# A nanobody against a STAS/SEC14 domain-containing protein

The target was a STAS/SEC14 domain-containing protein from Cytophagales.

Target sequence: MKNDKSEFMEVVFHKTSKTLELIWLEKTLRLSDRLFRQELKKQTQWVKEHHPTNILIDATQFVFPIAPPTQTWINDQIHCAFTKAGIGKIGILKSIEFISQLSIEQTIEANTQPGLKLKIFEARQTAFDWLMA

Starting nanobody (both chains numbered sequentially): QVQLQESGGGLVQAGGSLRLSCAASGSDLRFYAFGWYRQAPGKEREQVAGILTNGRTAYADSVKGRFTISRDNDTVYLQMNSLKPEDTAVYYCAAFDLDISRDEAGQVYWGQGTQVTVSS

A model of the two together, with the target as the first chain:
Amino acid sequence: MKNDKSEFMEVVFHKTSKTLELIWLEKTLRLSDRLFRQELKKQTQWVKEHHPTNILIDATQFVFPIAPPTQTWINDQIHCAFTKAGIGKIGILKSIEFISQLSIEQTIEANTQPGLKLKIFEARQTAFDWLMA
Amino acid sequence: QVQLQESGGGLVQAGGSLRLSCAASGSDLRFYAFGWYRQAPGKEREQVAGILTNGRTAYADSVKGRFTISRDNDTVYLQMNSLKPEDTAVYYCAAFDLDISRDEAGQVYWGQGTQVTVSS
């Protein structure tokens, strides 16, 4: 079994639903922009490995405000890579920290990938139901 | 480095209004997000409101519809309407450095606080 984790994230692949669950950890307090971008590149590698159709991001403990240039980079590089790998939906559980959550909202609103749908939820089950619809 | 100075606190009767100001100086403030926080005696500091570089805002459920965060050039404001005794706290302004061109990106700077007391 492969070890799908990092210092900042845990990873769970749900075979039946073909959903890759990415769980940000409290240690995100210690992120830098450089480390954050490295973590997102790991996400694209995990997508290539597991071939999911959906992603669920648990951002409840994600306490890192995403800078505007990095939001652009996410859309240009990360969301583009997800779309090319066949991802259709990304559900995101809301962060407890206001500035971090606002930066996530700004990032997903700028999405330029027409085949990719992103949505924020307060509850995991609601997000999972939306991913399966 | 960013320097923050809160003002506008004071004593007000329940149902009244106050407007807090946070004067910010130092670095290029275009790359900063701001928040208002509060701490009542014996409680942990809690989030009240936040505002991003593009003007997007968020509010704690306990203040939605009553408080409004805004920003202008070098100043961040918190308009507080329909005040309640449970709003009594020291209010703090915080600035979040989002300029990734600097080694110190991700720094959070805090003001010294301004007391708000709401009497019944």
């Amino acid at each position: 079994m492969k070890n799908d984790k990092s210092e900042f994230m845990e990873v769970v692949f749900h075979k039946t639903s073909k959903t890759l669950e990415l769980i940000w950890l409290e240690k995100t307090l210690r992120l830098s922009d450089r480390l954050f971008r490295q973590e997102l590149k790991k996400q694209t590698q995990w997508v290539k490995e597991h071939h999911p159709t959906n992603i669920l991001i648990d951002a409840t403990q994600f306490v890192f405000p995403i800078a505007p240039p990095t939001q652009t980079w996410i859309n240009d590089q990360i969301h583009c890579a997800f779309t090319k790998a066949g991802i259709g939906k990304i559900g995101i559980l809301k962060s407890i920290e206001f500035i971090s959550q606002l930066s996530i909202e700004q990032t997903i609103e700028a999405n330029t990938q027409p085949g990719l749908k992103l949505k924020i939820f307060e509850a995991r089950q609601t997000a999972f139901d939306w991913l399966m619809a | 480095q960013v320097q923050l100075q809160e003002s506008g606190g004071g004593l007000v009767q329940a149902g009244g209004s106050l407007r807090l100001s946070c004067a910010a100086s130092g670095s290029d403030l275009r790359f900063y997000a701001f928040g208002w926080y509060r701490q009542a005696p014996g409680k942990e500091r809690e989030q009240v409101a936040g505002i991003l570089t593009n003007g997007r805002t968020a509010y704690a459920d306990s203040v939605k519809g009553r408080f409004t965060i805004s920003r202008d050039n070098d100043t961040v404001y918190l308009q507080m309407n329909s005040l309640k005794p449970e709003d009594t706290a020291v209010y703090y302004c915080a600035a979040f450095d989002l300029d990734i061109s600097r080694d110190e990106a991700g720094q959070v700077y805090w003001g010294q606080g301004t007391q708000v007391t709401v009497s019944s």

All structures and binding changes here were predicted by a computational model, not measured.

## CDR3 position 100

The first mutant, Ile100Leu, altered a CDR3 residue that rested against the target's Asp33 and Pro69. Its predicted grip neither tightened nor loosened, and the starting design remained the incumbent. Leucine kept both partners and added target Ala67, suggesting that either branching pattern fitted.

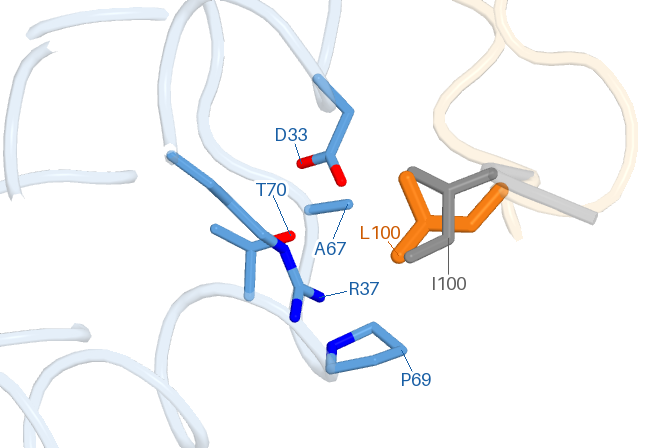
Ile100Leu near target Asp33, Ala67 and Pro69, with the old side chain gray, the new one orange and target residues blue. Dashes in these pictures mark polar contacts in a single prediction; the description keeps to bonds found in a majority of the models.

## The start of CDR2

Gly50Met added a side chain where glycine had grazed the target's Phe98, Ile99 and Leu102. The model scored a large loss in affinity, and the mutant was dropped. It could not be placed reliably on the target, probably because methionine crowded this hydrophobic helix face.

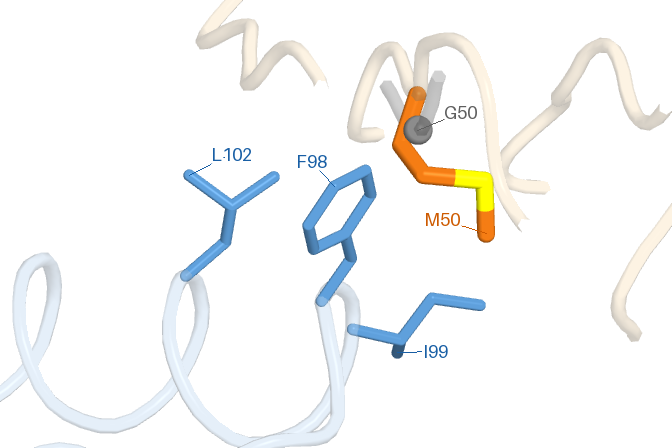
Gly50Met with target Phe98, Ile99 and Leu102.

Ile51Trp enlarged the next residue, which only brushed target Ile99 and Leu102. Predicted binding moved neither up nor down, and the incumbent stayed. Tryptophan remained equally peripheral, so its bulk probably lay away from the interface.

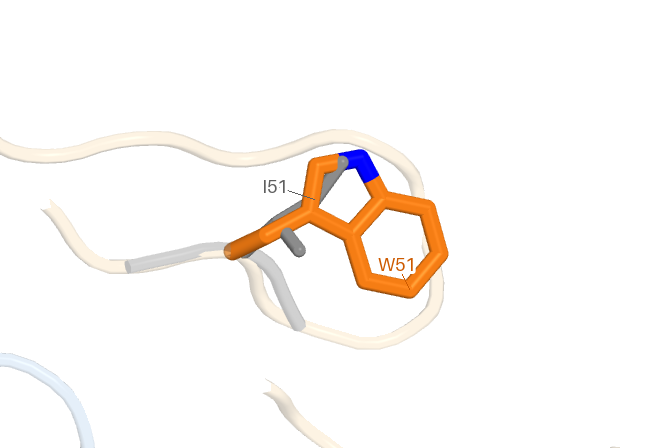
Ile51Trp, with no target residue close enough to draw.

## Around target Ile99

Phe34Leu in CDR1 was combined with Phe96Leu in CDR3. Phe34 had skimmed the target's Ile99, while Phe96 had pressed against it. The pair hindered predicted binding and was discarded. Leu34 stayed marginal, but Leu96 traded Ile99 for target Pro65, which binder Leu98 no longer held. Poorer hydrophobic packing was a plausible cause, though neither substitution was isolated.

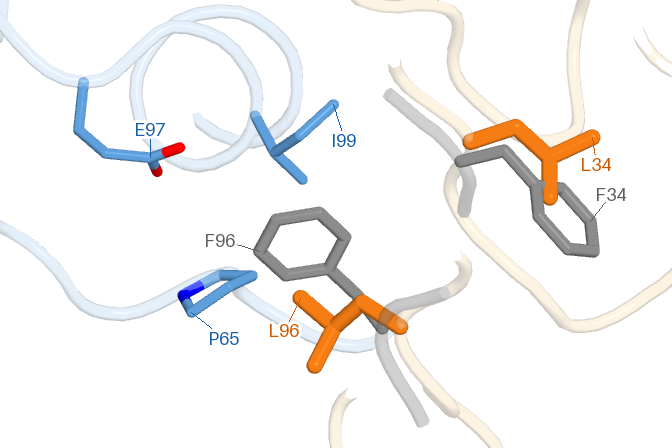
Phe34Leu and Phe96Leu with target Pro65, Glu97 and Ile99.

Ala33Asn and Phe34Tyr changed adjacent CDR1 residues, the first set against target Ile99 and the second barely reaching it. This mutant was predicted to bind worse than the incumbent and was rejected. Both positions kept those relationships, and binder Tyr37 even gained a hydrogen bond to target Glu97. Placing asparagine's polar amide against a hydrocarbon side chain may have outweighed that gain.

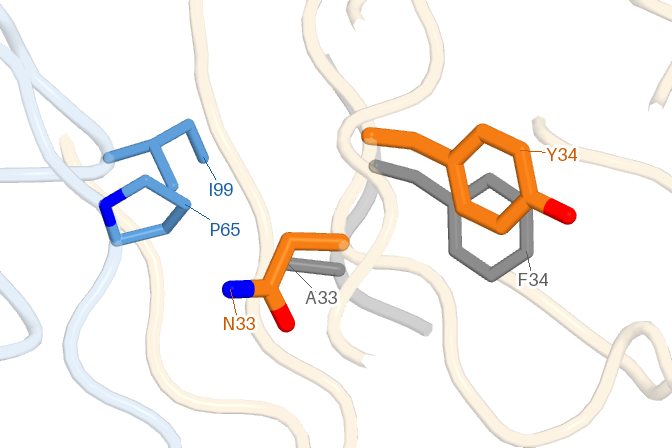
Ala33Asn and Phe34Tyr with target Pro65 and Ile99.

Ile51Gln, at the fringe of target Ile99 and Leu102, was paired with Phe96Leu, which again removed the ring lying on Ile99. The modelled grip loosened greatly, so neither was kept. Leu96 touched target Pro65 and Ile99, but binder Arg56 lost target Leu102 and binder Ala60 lost target Phe98. Glutamine may have unsettled CDR2, although its share of the loss could not be separated.

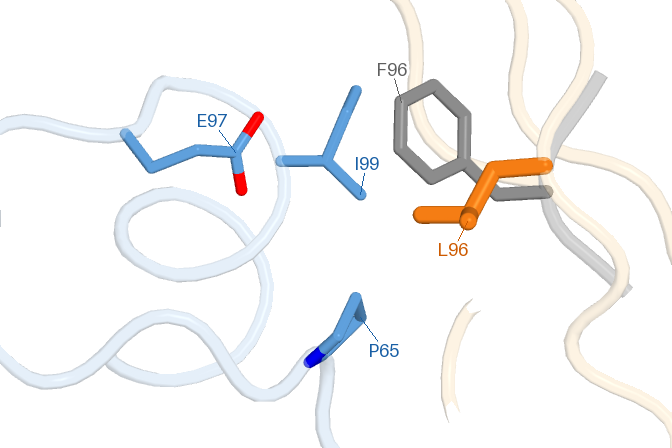
Phe96Leu with target Pro65, Glu97 and Ile99.

Phe96Val replaced the same ring on its own. The model scored a loss in affinity, and the incumbent stood. Valine fell short of target Ile99 and only grazed Pro65, while binder Lys64 came near the like-charged target Lys94. Together with the leucine mutants, this suggested that position 96 needed phenylalanine's reach and broad surface.

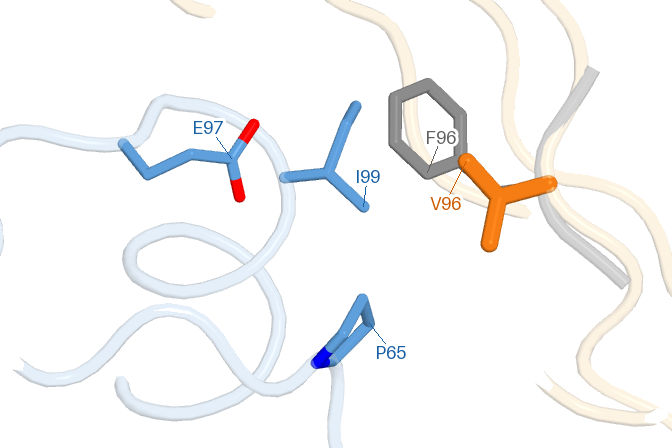
Phe96Val with target Pro65, Glu97 and Ile99.

## Flanking positions in the three CDRs

Ile100Val shortened the residue adjoining target Asp33 and Pro69. Computed binding moved neither way, and isoleucine was retained. Valine preserved both contacts, so the exact size of this aliphatic side chain apparently mattered little.

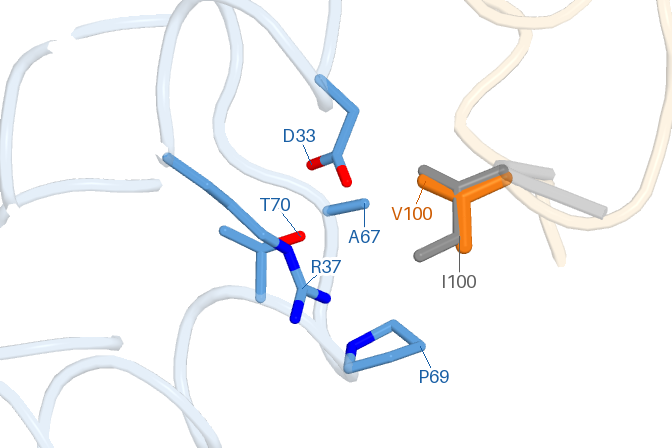
Ile100Val near target Asp33 and Pro69.

Arg56His altered a CDR2 residue that lay along target Leu102 and formed salt bridges with Glu105 and Glu109. It hindered predicted binding and was set aside. Histidine made only glancing contact with Leu102 and Glu109. Shorter and mostly uncharged, it probably could not replace arginine's combination of a nonpolar stem and a positive tip.

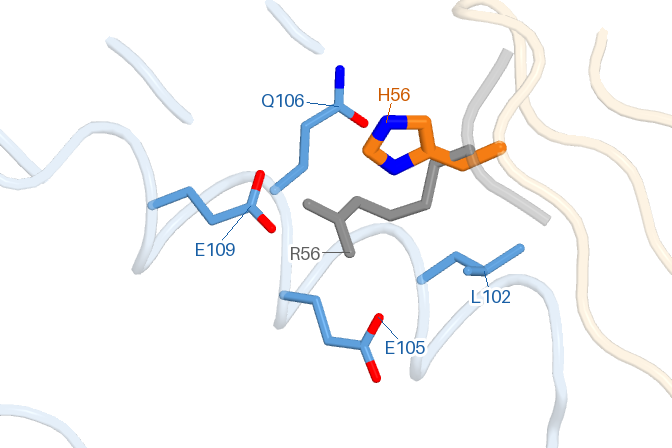
Arg56His with target Leu102, Glu105, Gln106 and Glu109.

Phe34Tyr was next tested alone, at the outskirts of target Ile99. The mutant was predicted to bind as well as the incumbent, which stayed. Tyrosine remained marginal to the interface. Its neutrality pointed to Ala33Asn as the likely liability in their earlier pairing.

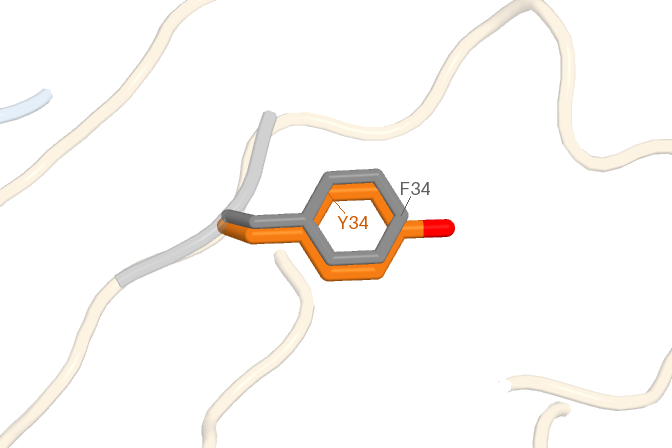
Phe34Tyr, with no target residue within drawing range.

## CDR3 and target residues 29–33 and 64–68

Ala105Pro changed a CDR3 residue with no consistent target contact. The predicted grip tightened, and this mutant became the incumbent. Proline settled against target Arg30, while hydrogen bonds appeared from binder Asp103 to target Ser32 and from binder Asn54 to target Gln106. Because proline restricts the backbone, it may have steadied the loop in a favorable shape.

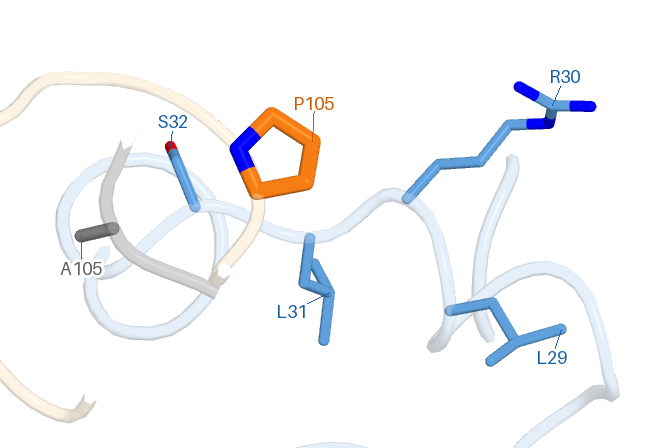
Ala105Pro with target Leu29, Arg30, Leu31 and Ser32, the old binder overlaid on the new pose.

Gly106Pro, made on that background, replaced a glycine that lightly touched target Leu31. The model scored a gain in affinity, and the mutant took over as incumbent. Pro106 nestled against target Phe64 and Pro65, and binder Pro105 now also met Leu31. The ring probably supplied nonpolar surface while removing glycine's flexibility.

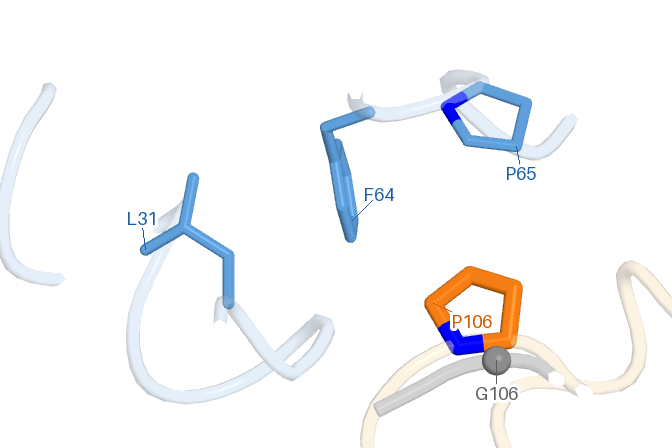
Gly106Pro with target Leu31, Phe64 and Pro65.

Leu98Arg introduced a charge where leucine had leaned on target Pro65. Predicted binding neither rose nor fell, so leucine stayed. Arginine ran along target Pro65, Ala67 and Pro68 and hydrogen-bonded to the Ile66 backbone. The cost of partly burying a charge may have offset these additions.

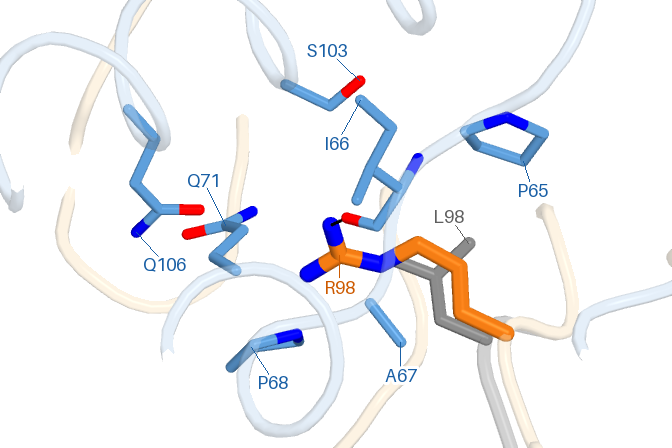
Leu98Arg beside target Pro65, Ile66, Ala67 and Pro68.

Glu104Tyr and Pro105Asn were made together. Glu104 had skirted target Leu31 and Ser32, and Pro105 had rested on Arg30 and Leu31. The pair hindered modelled binding and was not adopted. Tyr104 merely brushed Ser32, whereas Asn105 hydrogen-bonded to the backbone of target Leu29, Arg30 and Leu31. Those bonds may not have repaid the loss of proline's rigidity and packing, but tyrosine could also have contributed.

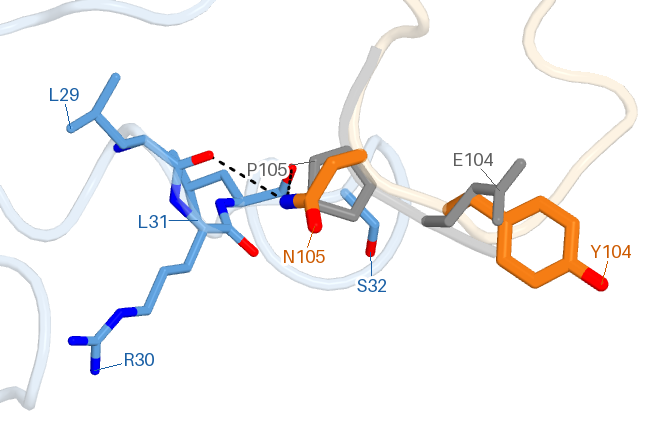
Glu104Tyr and Pro105Asn with target Leu29, Arg30, Leu31 and Ser32.

## The CDR2 turn and the interface rim

Thr53Asn and Asn54Asp modified CDR2, where Thr53 had grazed target Pro68 and Asn54 had hydrogen-bonded to Gln106. This mutant was predicted to bind better and became the incumbent. Both new residues hydrogen-bonded to Gln106, whose amide can both donate and accept. Binder Tyr32 also engaged target Pro68 and Ser103 and hydrogen-bonded to Gln71, though binder Arg56 lost its salt bridge to target Glu105. The richer polar network probably explained the gain, which could not be assigned to either substitution alone.

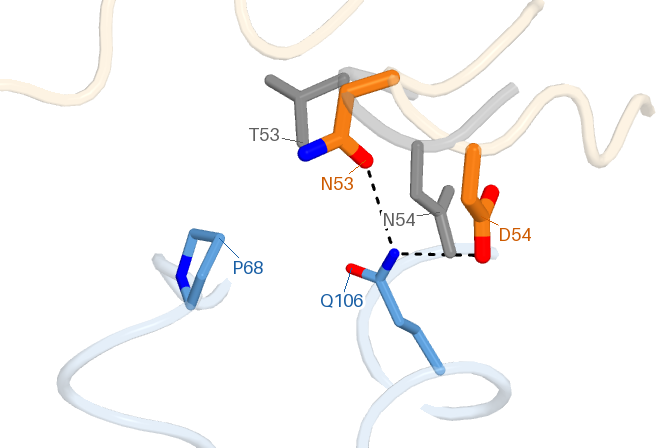
Thr53Asn and Asn54Asp with target Pro68 and Gln106.

Glu104Thr removed a CDR3 charge at the edge of target Leu31, Ser32 and Asp33. The computed grip was unchanged, and glutamate was kept. Threonine made the same faint contacts, suggesting that the charge mattered little.

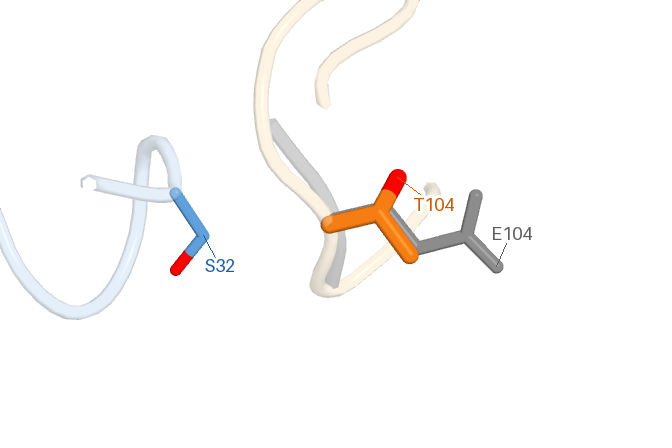
Glu104Thr with target Ser32.

Thr57Ala trimmed a CDR2 residue in slight contact with target Leu102. The model scored no change in affinity, and the incumbent held. Alanine was similarly peripheral, so threonine's side chain probably contributed little.

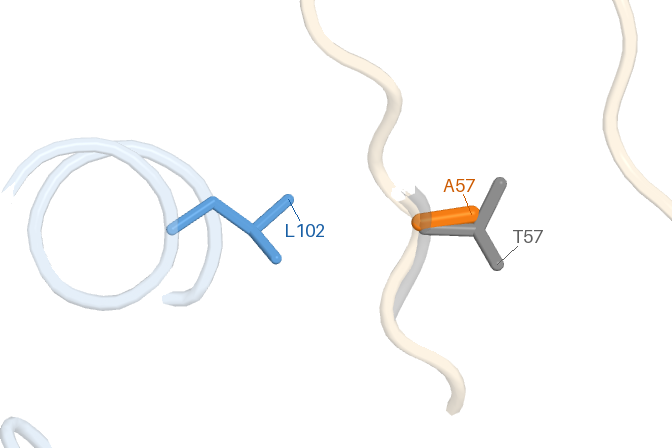
Thr57Ala with target Leu102.

## The resulting complex

The best design carried Thr53Asn, Asn54Asp, Ala105Pro and Gly106Pro. It was predicted to bind far better than the starting nanobody, with a confidently modelled interface.

Final sequence: QVQLQESGGGLVQAGGSLRLSCAASGSDLRFYAFGWYRQAPGKEREQVAGILNDGRTAYADSVKGRFTISRDNDTVYLQMNSLKPEDTAVYYCAAFDLDISRDEPPQVYWGQGTQVTVSS

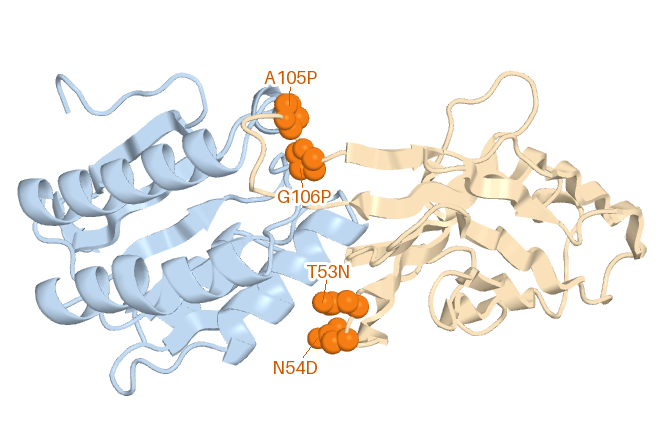
The final complex, with the target pale blue, the binder pale orange and the side chains differing from the start as orange spheres.

## What the target wanted from a binder

The predictions favored close nonpolar cover for the target helix bearing Phe98, Ile99 and Leu102. The binder provided it with a large ring at 96, small residues at 33 and 50, and Leu52 and Ala58, while its framework Gln47 hydrogen-bonded to the target backbone at Ile96 and Phe98. Farther along that helix, target Gln106 suited hydrogen-bonding partners at binder positions 53 and 54, and target Glu109 suited a long, positive arginine at 56.

In CDR3, the model preferred prolines at 105 and 106, facing target Arg30, Leu31, Phe64 and Pro65. Alongside them, binder Asp103 hydrogen-bonded to target Ser32 and formed a salt bridge with Arg34. Binder positions 34, 51, 57, 98, 100 and 104 each tolerated at least one alternative without predicted benefit.

The predictions argued against bulk at binder position 50, a smaller side chain at 96, histidine at 56 and, less directly, a polar amide at 33. They also cautioned against giving up Pro105 for added hydrogen bonds, since extra contacts did not reliably improve predicted binding.